# Designing an antibody against a MerR regulator

The target is a DNA-binding transcriptional MerR regulator from Actinomycetes.

Target sequence: MLIGELSRRTGVSPRALRYYEEQGLLDVTRKANGYRTYSPDAATVVVRIRRLLDSGLNSDTIRKLLPCIHGDDPGVELCAEVDDLLRNEIRDIRAEIEELTRRHDALTQLLESSDAP

Starting antibody Fv, with heavy and light chains each numbered sequentially: VH: QVQLLQGGAGLLKPSETLSLTCAVYGGSLIGFIWSWIRQPPGKGLEWIGEIDHSGNTKYNPSLESRISISVDTSKNQVFLRVRFVTAADTAVYFCSGDGLTSYNPGSADIWGQGTMVTVSS VL: DIVMTQSPLSLPVTPGEPASISCRSSQSLLDSDGLIELVWYLQKPGQAPHLLIYLASNRVSGVPGRFSGSGSGTDFTLKISRVEVEDVGVYYCMQTLQTPFTFGQGTKLEIK

Co-folded model of the target and the binder:
Amino acid sequence: MLIGELSRRTGVSPRALRYYEEQGLLDVTRKANGYRTYSPDAATVVVRIRRLLDSGLNSDTIRKLLPCIHGDDPGVELCAEVDDLLRNEIRDIRAEIEELTRRHDALTQLLESSDAP
Amino acid sequence: QVQLLQGGAGLLKPSETLSLTCAVYGGSLIGFIWSWIRQPPGKGLEWIGEIDHSGNTKYNPSLESRISISVDTSKNQVFLRVRFVTAADTAVYFCSGDGLTSYNPGSADIWGQGTMVTVSS
Amino acid sequence: DIVMTQSPLSLPVTPGEPASISCRSSQSLLDSDGLIELVWYLQKPGQAPHLLIYLASNRVSGVPGRFSGSGSGTDFTLKISRVEVEDVGVYYCMQTLQTPFTFGQGTKLEIK
Repeated sequence: MLIGELSRRTGVSPRALRYYEEQGLLDVTRKANGYRTYSPDAATVVVRIRRLLDSGLNSDTIRKLLPCIHGDDPGVELCAEVDDLLRNEIRDIRAEIEELTRRHDALTQLLESSDAP
Repeated sequence: QVQLLQGGAGLLKPSETLSLTCAVYGGSLIGFIWSWIRQPPGKGLEWIGEIDHSGNTKYNPSLESRISISVDTSKNQVFLRVRFVTAADTAVYFCSGDGLTSYNPGSADIWGQGTMVTVSS
Repeated sequence: DIVMTQSPLSLPVTPGEPASISCRSSQSLLDSDGLIELVWYLQKPGQAPHLLIYLASNRVSGVPGRFSGSGSGTDFTLKISRVEVEDVGVYYCMQTLQTPFTFGQGTKLEIK
């Protein structure tokens, strides 16, 4: 299918689809006239990329994760290497939540002290 | 829903460096390509440049020698710097996000509120 | 750089009547995939621009059906079939074919 049809089927802009290709996330071939063409399964791959980007994963992590996904979304399989990457990402996010919580609490306490005339 | 809050200096003297921030709330930098656009008072729009989450930039050649755009993914912020400003750099500056994860191909366009920057003469 | 030229620059209209805005590019906006890399923005007074039309003719979700875009090659048109009071503002075309992305000068739509 051409990029316009893939865009309509997935709800992802042509610019985003080209960005996915540039990041190594989406395979594409070209017709003799230079137009991008996509395999029948490309719409499924694009939906997966979109969901993984929505989850906050970067393109490098998504690139490693995609080969480990062998089916539709409910049938997502995780490789051991990808499992370690996800666990590390979750740990880092948890540490950020803790740090932000500490900062929020400190500023709240300072504000309560300054409001006491 | 993703929101953009802009901050930075509004009043500058010639030759100073303009520094603007765009803080992203309700979403991640990773899902977007971020742009800066400016608008001189009473005039049209000018695209300044863009950056992706990996730090890859494209700049308007007319400004390229004086500008830098950067991201800080840990703070969920995008930055613009313009060196050696003149009165010609007086404008409202907008940050804008082009979503990479849209339900609708044209609905991912998000703009900050704009920051008025005045360069005195 | 691709030069984008709008006409008219000022467009006073009576509510309920049609409006038409022209945009011309200095070169074809047809990209390597056969898509037309042209968008239309509306900037209402005191606001940031917002996208109305992408790829020359596709309405953004939530944009009223009275807005339509057309054209090919170097000549493009935004039409409003029946202007409403909330349509006032400045309309911009922008090419997205190649960096630097460039805007038309803007068309200020006003109520007579």

All structures and binding effects described here are computed, and none has been measured.

## The light-chain acids and the heavy-chain loops

What happens with heavy Asn104→Tyr, heavy Pro105→Thr and light Asp33→Met? Predicted affinity falls. In the parent sequence, the best design so far, light Asp33 forms salt bridges with target Arg18 and Arg36, which methionine cannot make. Both heavy residues lie by target Gly11. The variant has no reliable pose, so the lost charge is only a plausible cause.

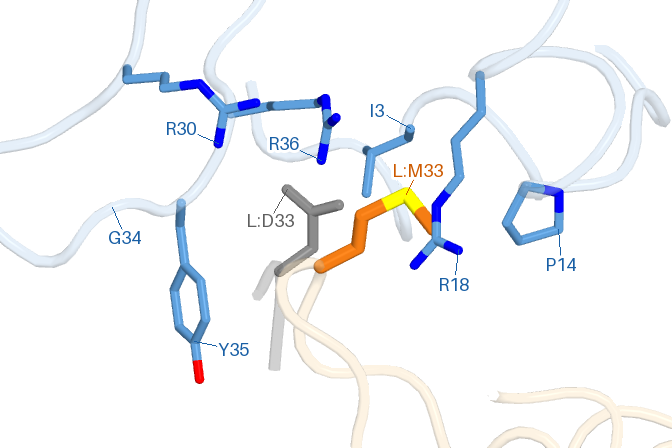
Light Asp33→Met beside target Arg18 and Arg36, with the old side chain gray, the new one orange and target residues blue. Only one of the repeated predictions is pictured each time, with dashes for its possible hydrogen bonds; the text goes by what most predictions agree on, which may be fewer bonds.

How do heavy Asp52→Tyr, heavy Leu100→Tyr and light Leu55→Arg fare? The design is predicted to bind worse. Both original heavy residues rest against target Tyr19, and light Leu55 against target Pro14. Larger side chains may crowd these spots, but the new complex is too uncertain to tell.

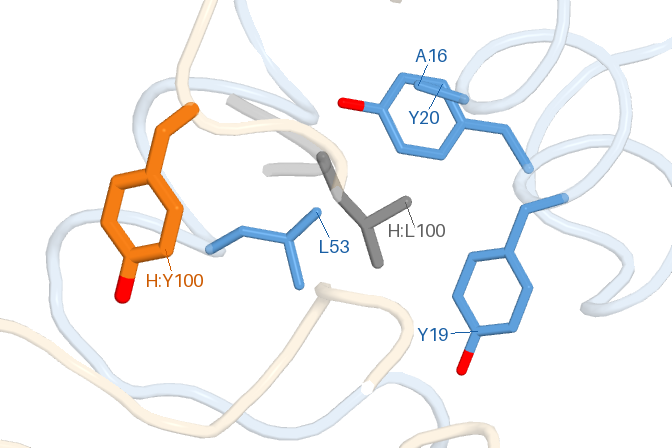
Heavy Leu100→Tyr, laid onto the parent pose, with target Ala16, Tyr19 and Tyr20.

What about heavy Tyr103→Leu with light Asp33→Glu and Leu55→Pro? Predicted affinity is lower. Glutamate keeps the charge but may be too long to bridge target Arg18 and Arg36 as aspartate does. Proline could distort the loop by target Pro14, while heavy Tyr103 has only a glancing contact to lose. Without a dependable pose, the cause stays open.

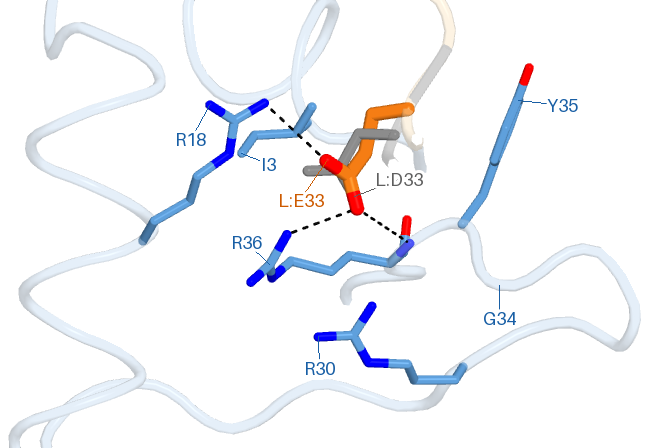
Light Asp33→Glu near target Ile3, Arg18 and Arg36.

Do heavy Ser54→Lys and Pro105→Ala make a difference? Predicted affinity stays about the same. Lysine gains a hydrogen bond to target Gln23, but alanine gives up proline's packing against target Gly11 and Ser13. Heavy Leu100 and Thr101 also lose hydrogen bonds, so gains and losses may cancel.

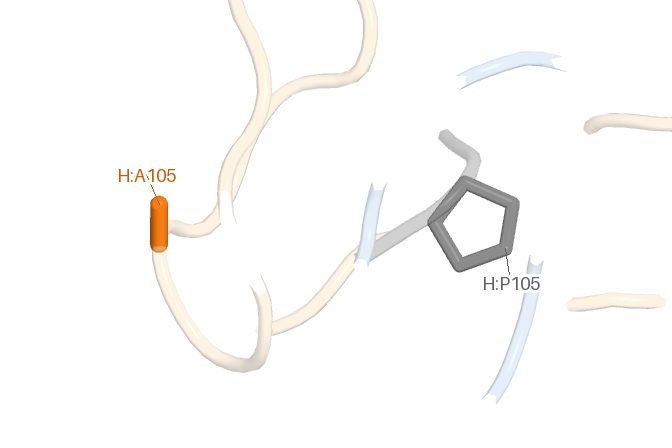
Heavy Pro105→Ala, with the old binder laid onto the new pose and no target residue close enough to draw.

What follows from heavy Glu50→Trp, Asp52→Ser and Leu100→Asn? Predicted affinity decreases. Tryptophan cannot keep the salt bridge to target Arg15, and the other mutations replace residues lying against target Tyr19. Either change could matter, though the variant cannot be placed with confidence.

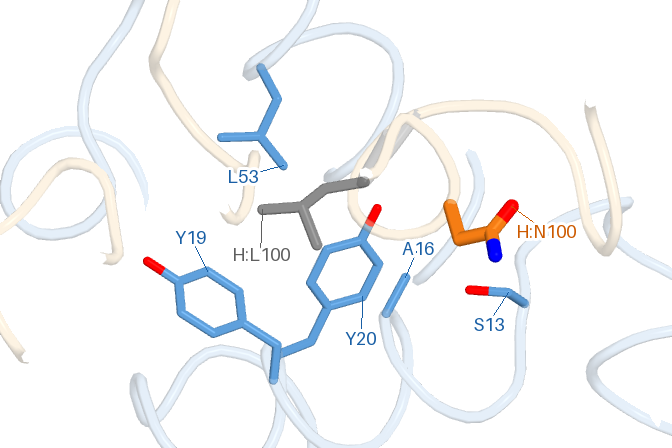
Heavy Leu100→Asn, laid onto the parent pose, with target Ala16, Tyr19 and Tyr20.

## Around target Tyr19, Ser59 and Arg15

How does the design respond to heavy Asp52→Asn and Ala108→Ser? Predicted affinity is essentially unchanged, and the starting design remains the parent sequence. Asparagine sits against target Tyr19 as aspartate does, suggesting that the charge is dispensable. Heavy position 108 makes no steady contact either way, and heavy Leu100 and Thr101 shed some contacts without evident cost.

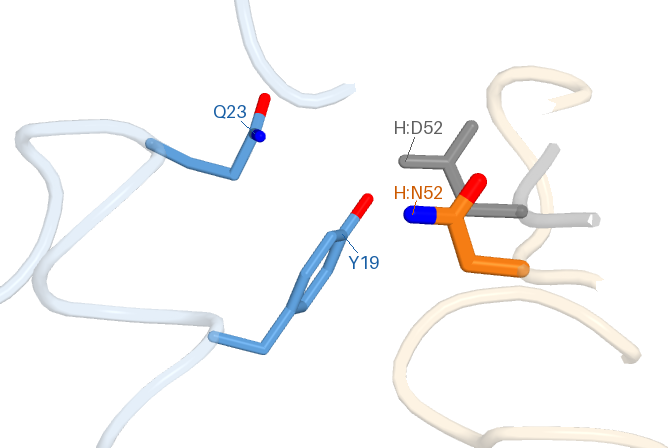
Heavy Asp52→Asn beside target Tyr19 and Gln23.

What do heavy Ser54→Asn, heavy Ala108→Glu and light Thr96→Gln do together? Predicted affinity rises, and all three enter the parent sequence. Where serine only grazes target Gln23, heavy Asn54 hydrogen-bonds to both Gln23 and Ser59. Neighboring heavy His53 trades its hydrogen bond to target Tyr19 for one to the Ser59 backbone. Light Gln96 just reaches target Arg15 and heavy Glu108 has no steady contact, so this CDR-H2 network is the likeliest explanation, though no trial isolates it.

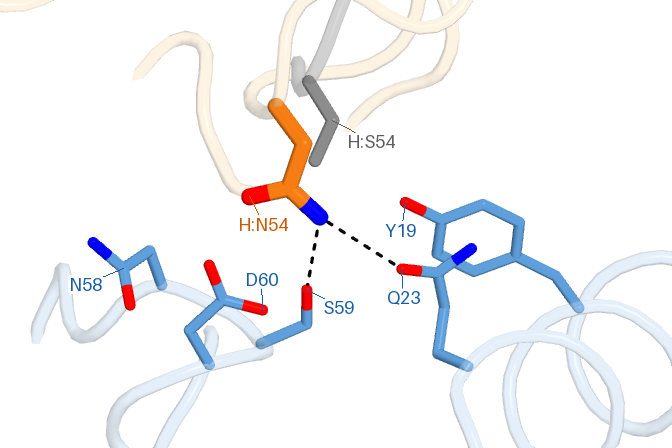
Heavy Ser54→Asn with target Gln23, Ser59 and Asp60.

What is the effect of heavy Pro105→His with light Leu55→Tyr? The modelled interface deteriorates. Histidine only brushes target Ser13, where proline packs, while tyrosine makes closer contact with target Pro14. Losing proline's rigidity could matter, but the contacts do not clearly explain the result.

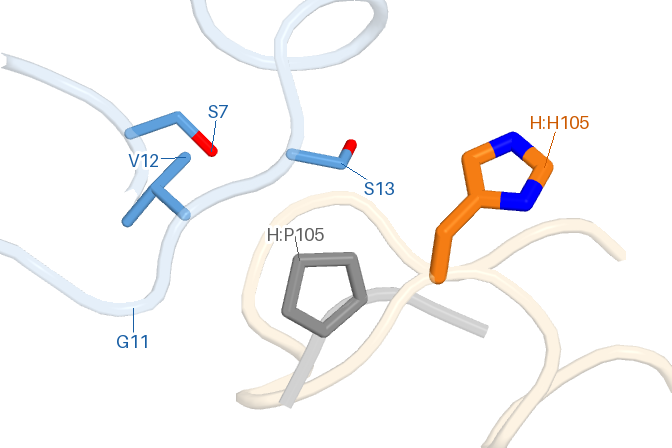
Heavy Pro105→His near target Gly11, Val12 and Ser13.

And heavy Ile33→Thr with heavy Glu50→Asp? This pair is predicted to bind worse. Isoleucine's packing against target Tyr19 and glutamate's salt bridge to target Arg15 both disappear. The shorter replacements probably cannot reach their partners, even though aspartate keeps the charge.

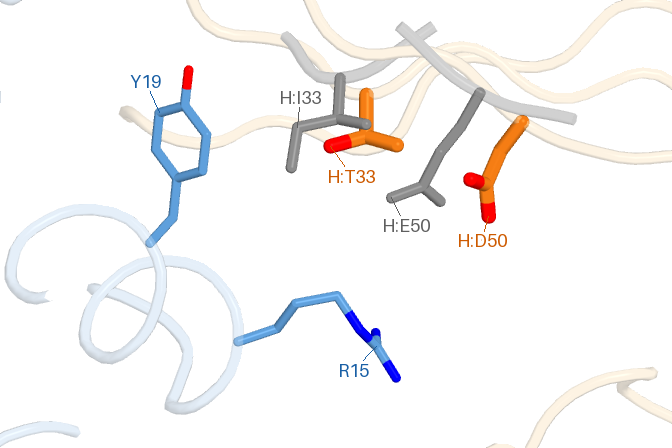
Heavy Ile33→Thr and Glu50→Asp with target Arg15 and Tyr19.

Where do heavy His53→Asp and Asp98→Glu lead? Predicted affinity increases, and both are carried forward. Heavy Asp53 keeps histidine's hydrogen bonds to target Ser59 and adds one to Tyr19, while heavy Asn54 now bonds to the backbone of target Ser59 and Asp60. Heavy Glu98 retains the salt bridge to target Arg15 and also packs against it, plausibly thanks to its extra length. Either mutation, or both, may be responsible.

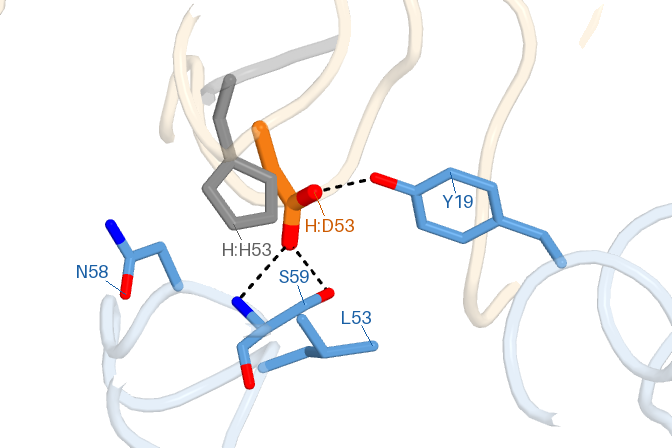
Heavy His53→Asp among target Tyr19, Asn58 and Ser59.

## CDR-H3 and the surrounding loops

What comes of heavy Thr101→Asp with light Gln96→Tyr? Predicted affinity falls. Threonine hydrogen-bonds to target Asp54, whereas aspartate loses that bond and brings a like charge close, probably causing repulsion. Light Tyr96 also gives up the packing and backbone hydrogen bond that Gln96 now makes with target Arg15.

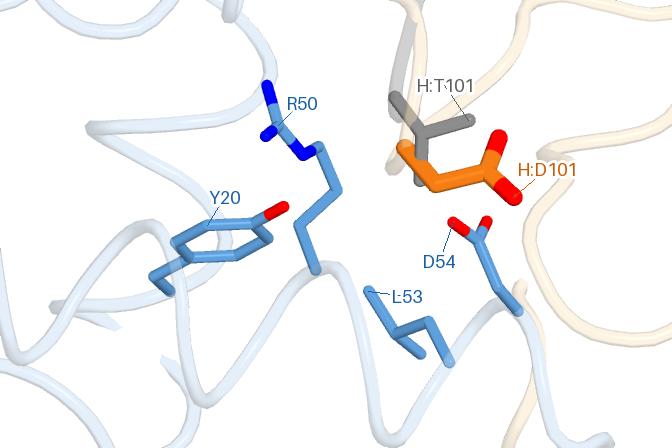
Heavy Thr101→Asp beside target Arg50, Leu53 and Asp54.

How do heavy Ser102→Gly and light Leu55→Lys compare with the parent sequence? Predicted affinity is lower. Both original residues touch the target only lightly. Glycine gains a backbone hydrogen bond with target Ser13, but lysine puts a positive charge near target Arg18. Repulsion, or a more flexible heavy loop, may outweigh the new bond.

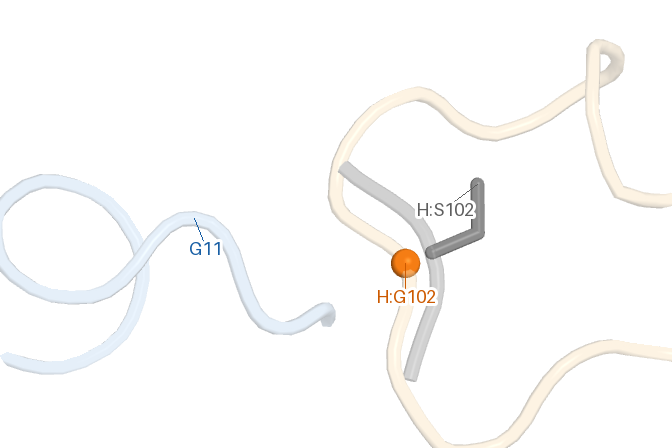
Heavy Ser102→Gly near target Gly11.

What if heavy Thr101→Glu joins light Ser32→Leu and Phe101→Trp? The design is predicted to bind far worse. Glutamate, like aspartate, replaces the hydrogen bond to target Asp54 with a nearby like charge. Leucine loses serine's hydrogen bond to target Arg36, which may compound the damage. Either aromatic residue at light position 101 only skims target Arg15.

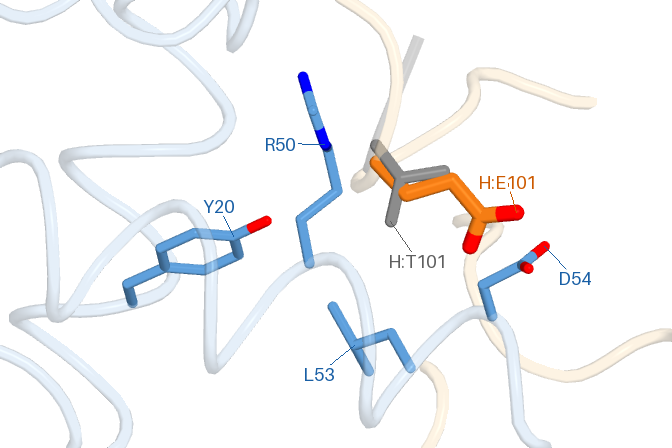
Heavy Thr101→Glu with target Arg50, Leu53 and Asp54.

What results from heavy Phe32→Tyr, heavy Asp52→Asn and light Ile36→Asn? The modelled interface improves, and all three are kept. Heavy Asn52 preserves the packing and hydrogen bond with target Tyr19, and the other two positions make no steady target contact before or after. The contacts do not explain the gain.

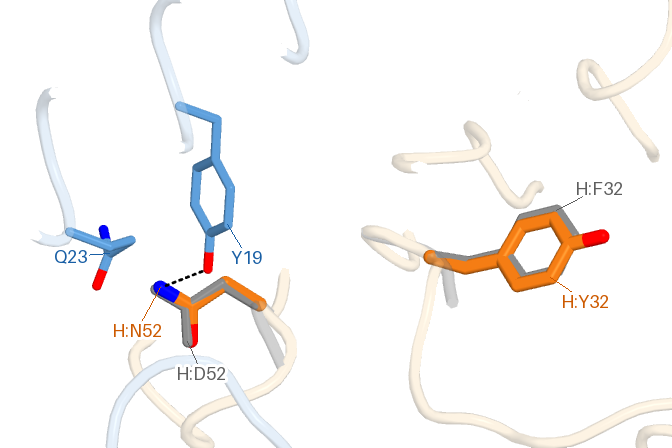
Heavy Asp52→Asn and Phe32→Tyr with target Tyr19 and Gln23.

## The whole interface

That trial gives the best design overall, predicted to bind far better than the start, with moderate confidence in its interface. It carries heavy Phe32→Tyr, Asp52→Asn, His53→Asp, Ser54→Asn, Asp98→Glu and Ala108→Glu, plus light Ile36→Asn and Thr96→Gln.

Final sequence: VH: QVQLLQGGAGLLKPSETLSLTCAVYGGSLIGYIWSWIRQPPGKGLEWIGEINDNGNTKYNPSLESRISISVDTSKNQVFLRVRFVTAADTAVYFCSGEGLTSYNPGSEDIWGQGTMVTVSS VL: DIVMTQSPLSLPVTPGEPASISCRSSQSLLDSDGLNELVWYLQKPGQAPHLLIYLASNRVSGVPGRFSGSGSGTDFTLKISRVEVEDVGVYYCMQQLQTPFTFGQGTKLEIK

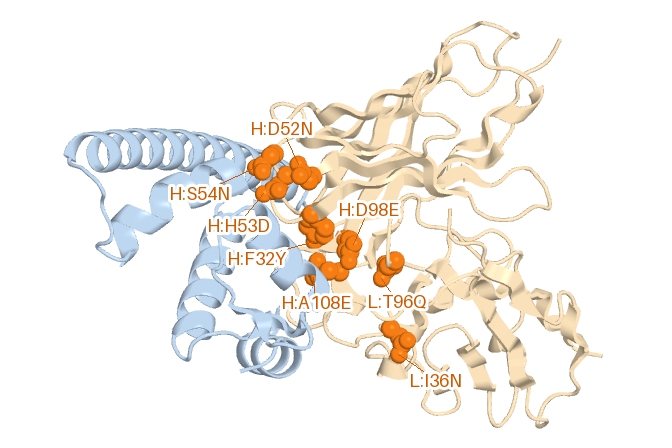
The final complex, with the target pale blue, the binder pale orange and side chains that differ from the start as orange spheres.

Because every trial combines mutations, preferences at single positions are inferences. The predictions favor acids facing target Arg15, Arg18 and Arg36, supplied by heavy Glu98 and light Asp31, Asp33 and Glu37, with a hydrogen-bonding serine at light 32 and glutamine at light 96. They favor compact polar residues at heavy 52 to 54, where Asn, Asp and Asn bond with target Tyr19, Gln23, Ser59 and Asp60. Aliphatic side chains provide packing: heavy Ile33 and Leu100 against target Tyr19, heavy Ile30 against target Leu53, and light Leu35 against target Pro14. At heavy 101, threonine's neutral hydroxyl suits target Asp54.

The predictions argue against an acid at heavy 101, a positive charge at light 55, replacing light Asp33, and shortening side chains until they no longer reach target Tyr19 or Arg15.